# Mutating a minibinder against an anti-sigma-factor antagonist

The target is an anti-sigma-factor antagonist from Actinomycetes, or possibly one domain of it.

Target sequence: MNSTPSPREPRPRALPDCALLTLPPEIDLGNADDLLAMVVRTLAVEAEYPQVVVLDLTATDFMDSQGVRFVSTLRTRLPATTELRLATAPHGLVARVLRLSGLRRDVPVYDDLLEAVAGRSYVVG

Starting binder sequence: MELKEVKVEEKGGLVHLYVLAKEKVEKEIMKALKKIVRAKEDAILYANRLPNGDVNFLVVWPVGQ

In silico complex, binder last:
């Protein structure tokens, strides 16, 4: 199935094995619901869900509880055959929030985007 | 800036800052609370919109930060 180029760079790659989605600088009460809707819609354009979805949070520098809820809800919405992974900046607020929320027990978090895409690291919480 | 309610308490080594914000000031309150969260080493902001449009904010961090 063809994929239409988006006017912006955050379009996921058209592939059966990995989709990479770049997320905004802040994810909070003000945008989390809209962001979830957009991500779900973006992923639904493909004929098949990818094996992996990577959320690129490396440029995201703030997340509140609604941002955590966005990730957990997305995990629930994805089929069991699709793995959700997160990439964060190594020492930022988002990495801290994800650690303290306990979300890492359910969703692998990487401190490097390339590692998240490759799926090879020691980071599984 | 008009707040509806602010409360601070310590429980189990954690400070809890509760702010009930009217809808018209929620963005200003969020901005201020983000500054607190960014300044703390282990703080989390919780935000929940109530049926009447107001927002319950809670910031939690360890005592002594």
């Amino acid at each position: 199935m063809n994929s239409t180029p988006s006017p912006r760079e955050p379009r996921p790659r058209a592939l059966p094995d990995c989709a990479l989605l770049t997320l905004p600088p802040e994810i909070d009460l003000g945008n989390a619901d809209d962001l979830l809707a957009m991500v779900v819609r973006t992923l639904a354009v493909e004929a098949e869900y990818p094996q992996v979805v990577v959320l690129d949070l490396t440029a995201t520098d703030f997340m509140d509880s609604q941002g955590v809820r966005f990730v957990s809800t997305l995990r629930t919405r994805l089929p069991a055959t699709t793995e959700l992974r997160l990439a964060t900046a190594p020492h930022g607020l988002v990495a801290r929030v994800l650690r303290l929320s306990g979300l890492r027990r359910d969703v692998p978090v990487y401190d490097d985007l390339l590692e998240a895409v490759a799926g090879r690291s020691y980071v599984v919480g | 800036m008009e707040l509806k309610e602010v409360k601070v308490e310590e429980k189990g080594g954690l400070v809890h800052l509760y702010v009930l914000a009217k809808e018209k000031v929620e963005k200003e309150i969020m901005k201020a609370l983000k500054k607190i969260v960014r300044a703390k080493e282990d703080a989390i902001l919780y935000a929940n919109r109530l049926p009447n449009g107001d927002v319950n904010f809670l910031v939690v961090w360890p005592v002594g930060q």

All structures here are computed, and each mutation's effect is inferred from those predictions rather than measured.

Mutant 1. Y46->S changes a residue in the binder's third strand that rests against target S65. With this mutation, the binder is predicted to grip the target worse. Serine only grazes S65, so the ring probably supplies useful contact surface. The parent sequence, meaning the best design so far, stays unchanged.

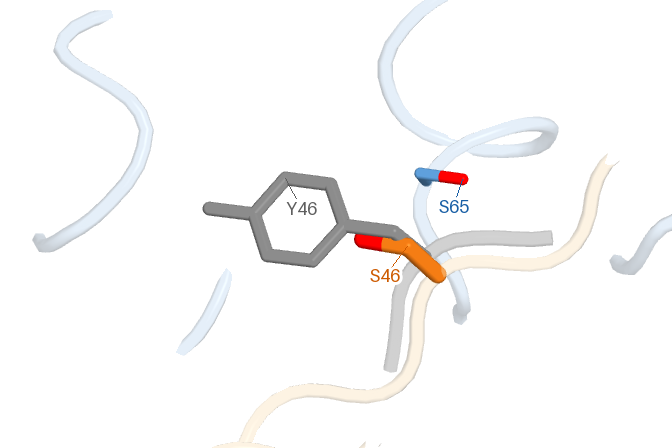
Y46->S beside target S65, with the old side chain gray, the new one orange and target residues blue. These views use one predicted model apiece and draw its polar contacts as dashes; the text goes by what most predictions agree on, which may be fewer bonds.

Mutant 2. Consider R38->Y in the binder's first helix, where arginine forms salt bridges with target E26 and D61, hydrogen-bonds to the D61 backbone and leans on F62. Relative to the parent sequence, predicted affinity is lowered. Tyrosine touches target F62 and L93 but loses the polar links, and nonpolar contact apparently cannot replace charge pairing here.

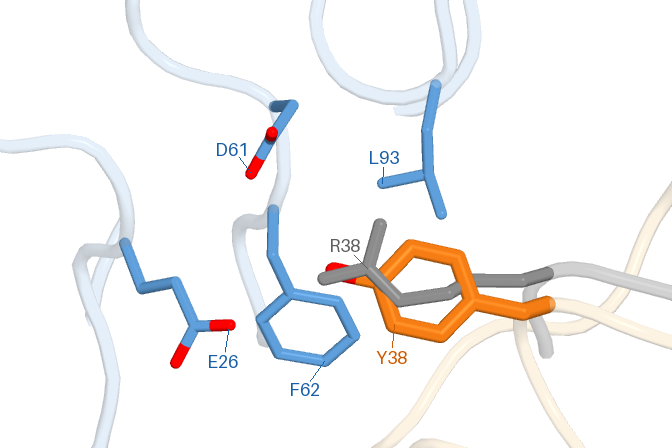
R38->Y with target E26, D61, F62 and L93.

Mutant 3. L45->A shortens a third-strand residue that lies against target F62 and D64 and shares a backbone hydrogen bond with S65. Incorporating it is expected to reduce affinity. The backbone bond survives while the side-chain contacts vanish, suggesting that leucine's packing matters in its own right.

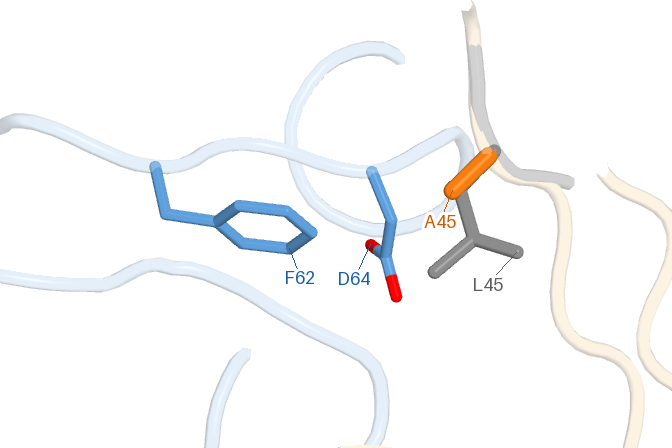
L45->A with target F62 and D64.

Mutant 4. I44->F replaces the neighboring strand residue, which touches target L100. Assuming the binder acquires it, the modelled complex is more stable. Phenylalanine trades L100 for target D64, S65, V68 and V97, and its broad ring probably covers this partly hydrophobic patch more fully. This mutant becomes the parent sequence.

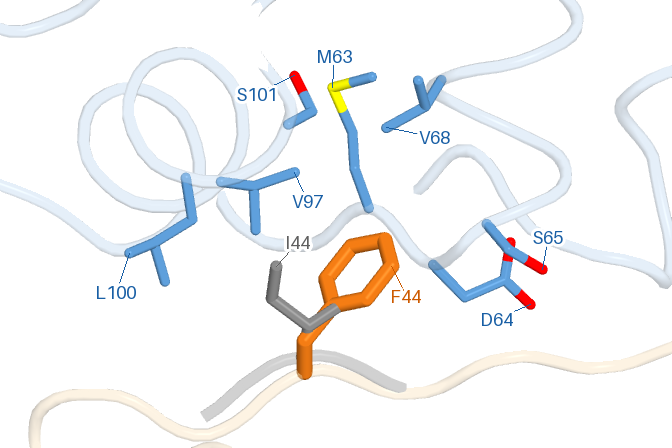
I44->F among target D64, S65, V68, V97 and L100.

Mutant 5. F44->Y adds a hydroxyl to that ring, while A47->L enlarges a third-strand residue that touches target L29 and hydrogen-bonds through its backbone to S65 and Q66. This binder is predicted to underperform the parent sequence by a wide margin. No reliable binding arrangement emerges. A buried hydroxyl or crowding near L29 could be responsible, but the pair cannot separate them.

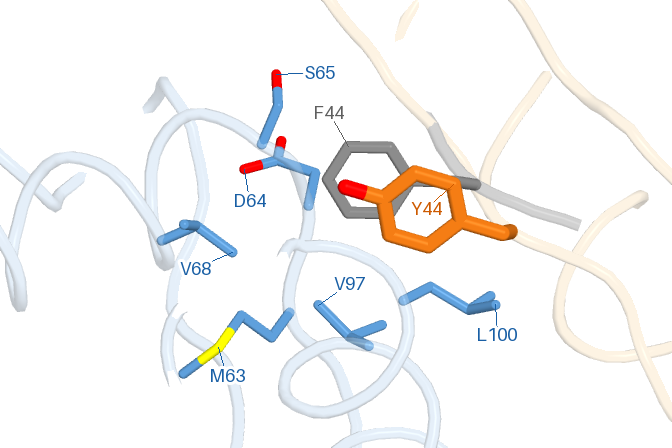
F44->Y with target D64, S65, V68 and V97.

Mutant 6. K40->R alters a binder loop residue whose backbone hydrogen-bonds to target R96. With it, the binder is expected to bind about as tightly. That bond persists, as one might expect for a backbone contact, although binder V37 loses its own bond to R96. The parent sequence keeps lysine.

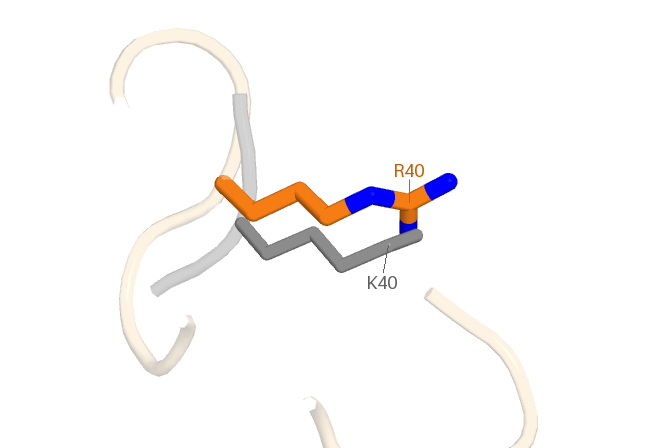
K40->R, with no target residue close enough to be drawn.

Mutant 7. K34->L removes a first-helix lysine that forms salt bridges with target E26 and D28 and touches F62. Alongside it, L45->Y replaces the leucine against target F62 and D64. With both, the binder is predicted to grip the target far worse. The model cannot place it confidently, and lost charge pairing, added bulk or both may be to blame.

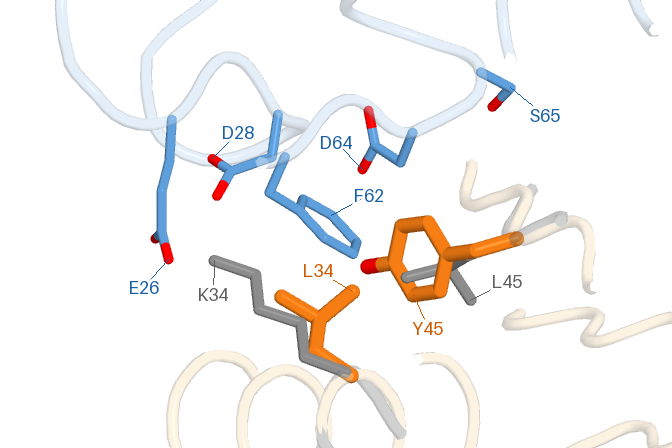
K34->L and L45->Y laid onto the parent's pose, near target E26, D28, F62, D64 and S65.

Mutant 8. Consider V37->L with L45->Q. Both original residues touch target F62, and their backbones bond to target R96 and S65, respectively. Predicted affinity falls far below that of the parent sequence. The binder docks differently, with both new residues meeting target T22. Disturbed packing around F62 is a plausible cause, though neither mutation is isolated.

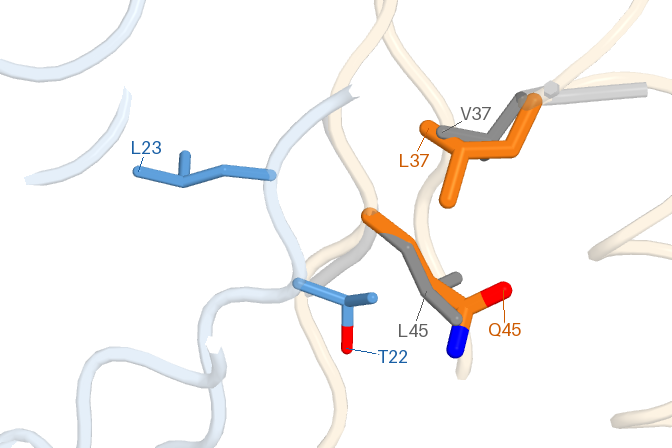
V37->L and L45->Q near target T22 and L23, with the old binder laid onto the new pose.

Mutant 9. F44->G removes the ring that covers target D64, S65, V68 and V97. Incorporating it is predicted to reduce affinity sharply. No dependable pose remains. Glycine leaves the patch uncovered and may also loosen the strand, consistent with F44 acting as an anchor.

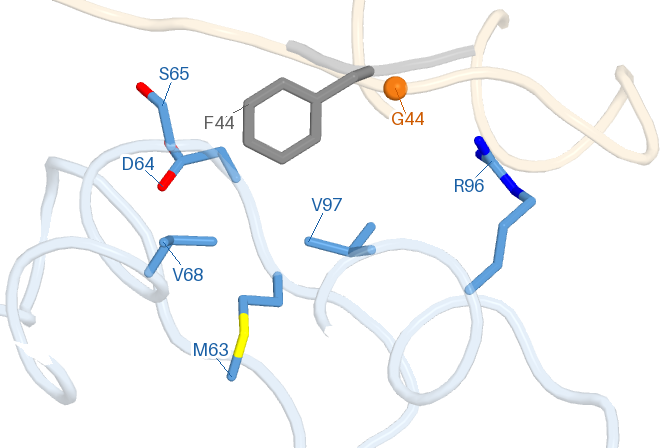
F44->G with target D64, S65, V68 and V97.

Mutant 10. V8->E changes a first-strand residue with no lasting target contact, and E26->M changes the binder's own E26, in the first helix, which just brushes target L29. Assuming the binder acquires both, the computed complex is more stable. E8 still makes no lasting contact, while M26 settles against target G30. Binder M30 gains contact with target L29, K34 nestles against target D28, and R49 bonds to the target's L29 backbone, although binder N48 loses its bond to target Q66. Replacing a charge with a nonpolar side chain may help this end of the helix seat, but a contribution from E8 cannot be excluded. Both mutations enter the parent sequence.

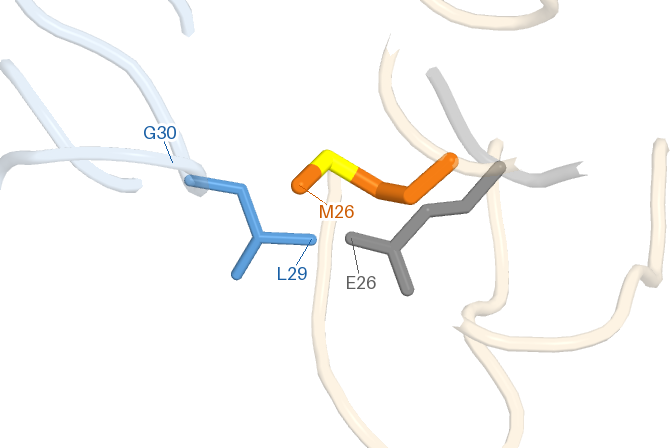
E26->M beside target L29 and G30.

Mutant 11. K34->Y replaces the lysine paired with target E26 and D28, and E41->Y changes a loop residue whose backbone bonds to target R96. This binder is predicted to fall far short of the parent sequence. Its pose changes, taking Y34 to target T22, D56 and A59, and Y41 to target D28, G30 and N31. Losing the salt bridges could explain the shift, but Y41 may contribute.

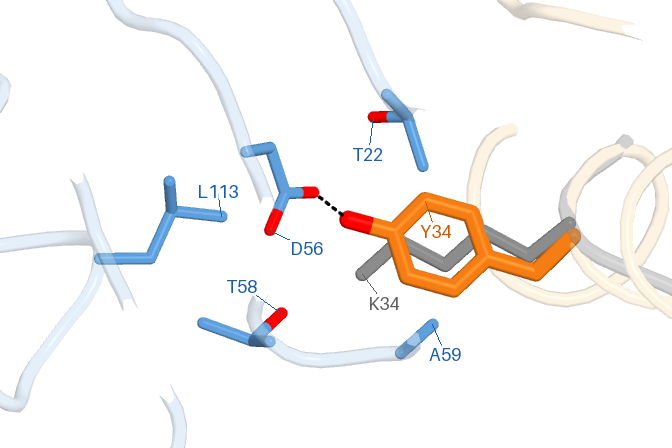
K34->Y near target T22, D56 and A59, with the old binder laid onto the new pose.

Mutant 12. K34->R keeps a positive charge at the position facing target E26, D28 and F62. With it, the binder is expected to bind less tightly. Arginine still touches target E26 and F62 but forms a salt bridge only with D28, and a new contact between binder F57 and target L29 does not compensate. Lysine's compact tip seems better placed to reach both acids.

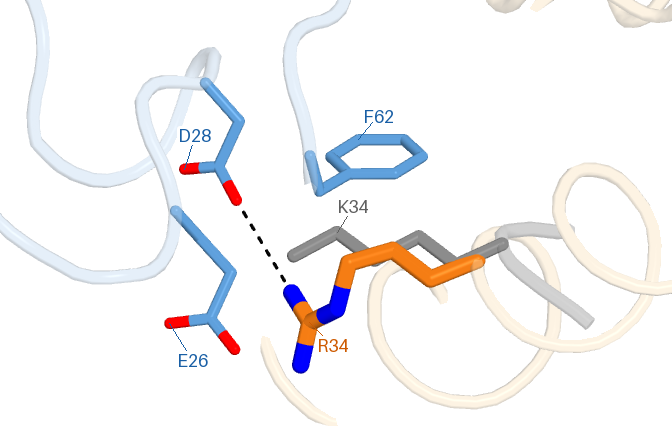
K34->R with target E26, D28 and F62.

Mutant 13. F44->Y alters the ring against target D64, S65, V68 and V97, while L45->F enlarges its neighbor against target F62 and D64. With these mutations, the binder's predicted grip is far worse. F45 retains leucine's contacts, including the backbone bond to target S65, whereas Y44 holds no steady contact. The hydroxyl may suit the valine-lined patch poorly, or F45 may displace its neighbor.

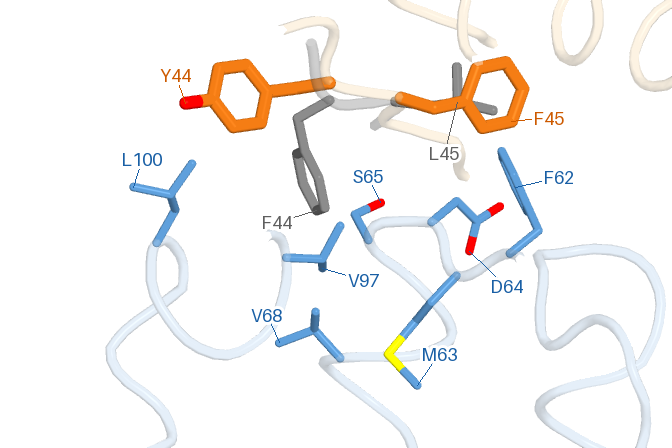
F44->Y and L45->F with target F62, D64, S65, V68 and V97.

Mutant 14. Consider K34->F, which puts an aromatic ring where lysine meets target E26, D28 and F62. Relative to the parent sequence, computed affinity is greatly lowered. The model finds no convincing placement. Although the ring might in principle stack on F62, it cannot pair with the acids, which appears to matter more.

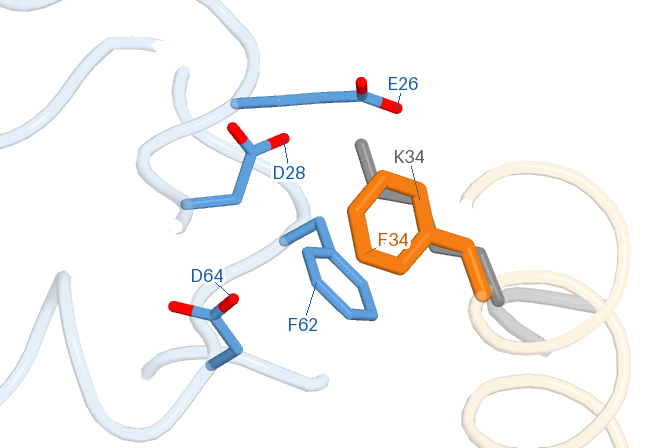
K34->F laid onto the parent's pose, near target E26, D28 and F62.

Mutant 15. A47->F enlarges the alanine that touches target L29 and bonds through its backbone to S65 and Q66. Incorporating it is expected to reduce affinity severely. The binder relocates, with F47 contacting target L20 through both side chain and backbone. The original site probably lacks room for a ring, which would also fit the result of mutant 5.

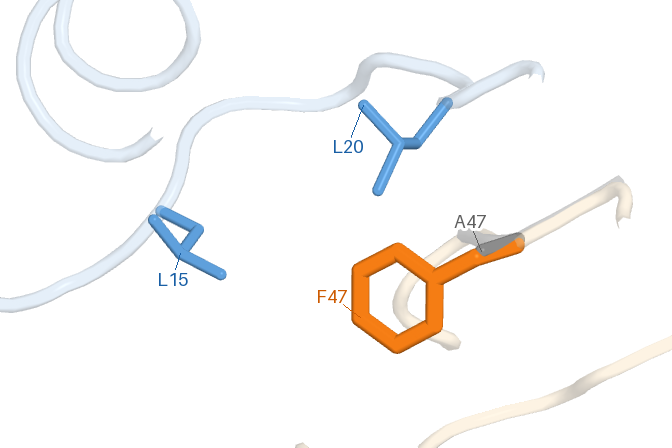
A47->F near target L15 and L20, with the old binder laid onto the new pose.

Mutant 16. K34->E reverses the charge facing target E26 and D28. Assuming the binder acquires it, the modelled complex is far less stable. The binder adopts another pose, where E34 still lies near a like charge, target D56. Repulsion from the acidic pair probably disfavors the original arrangement.

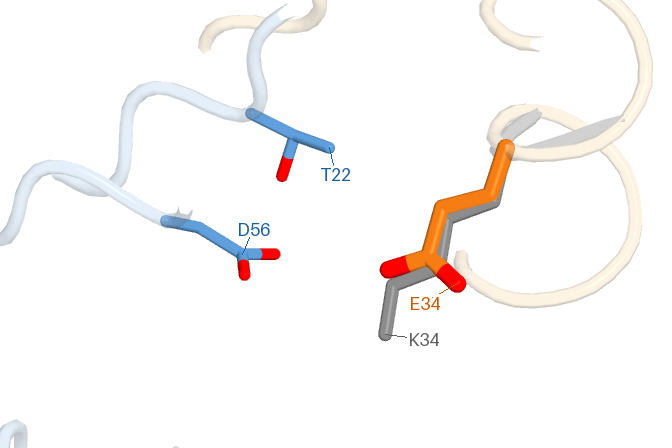
K34->E near target T22 and D56, with the old binder laid onto the new pose.

The best design overall is mutant 10, carrying V8->E, E26->M and I44->F. It is predicted to bind far better than the starting design, with a confidently modelled interface.

Final binder sequence: MELKEVKEEEKGGLVHLYVLAKEKVMKEIMKALKKIVRAKEDAFLYANRLPNGDVNFLVVWPVGQ

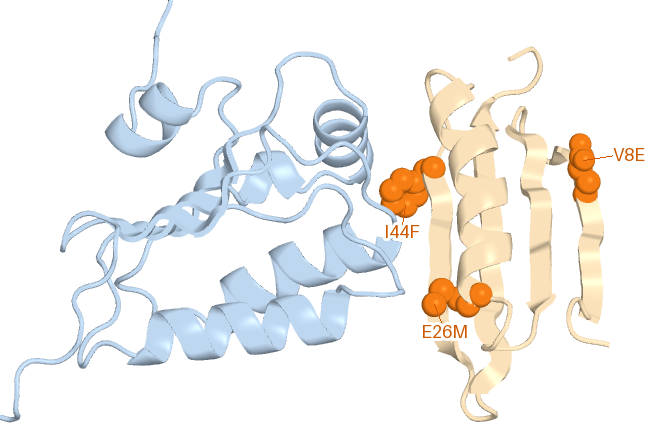
The final complex, with the target pale blue, the binder pale orange and side chains that differ from the start as orange spheres.

For this target, the predictions favor positive charges on the binder's first helix: K34 for target E26 and D28, and R38 for target E26 and D61. Along the third strand, they favor phenylalanine at 44 against target V68 and V97, leucine at 45 against target F62, tyrosine at 46 over target S65, and a small residue at 47 beside target L29. Methionine at binder position 26 looks helpful, though it is tested only with E8. The binder's loop holds target R96 through its backbone and tolerates arginine at 40. The predictions disfavor replacing K34, even with arginine, removing the charge at 38, stripping back side chains at 44 to 46, and adding bulk at 47. Tyrosine at 44 is also suspect, although it appears only in double mutants.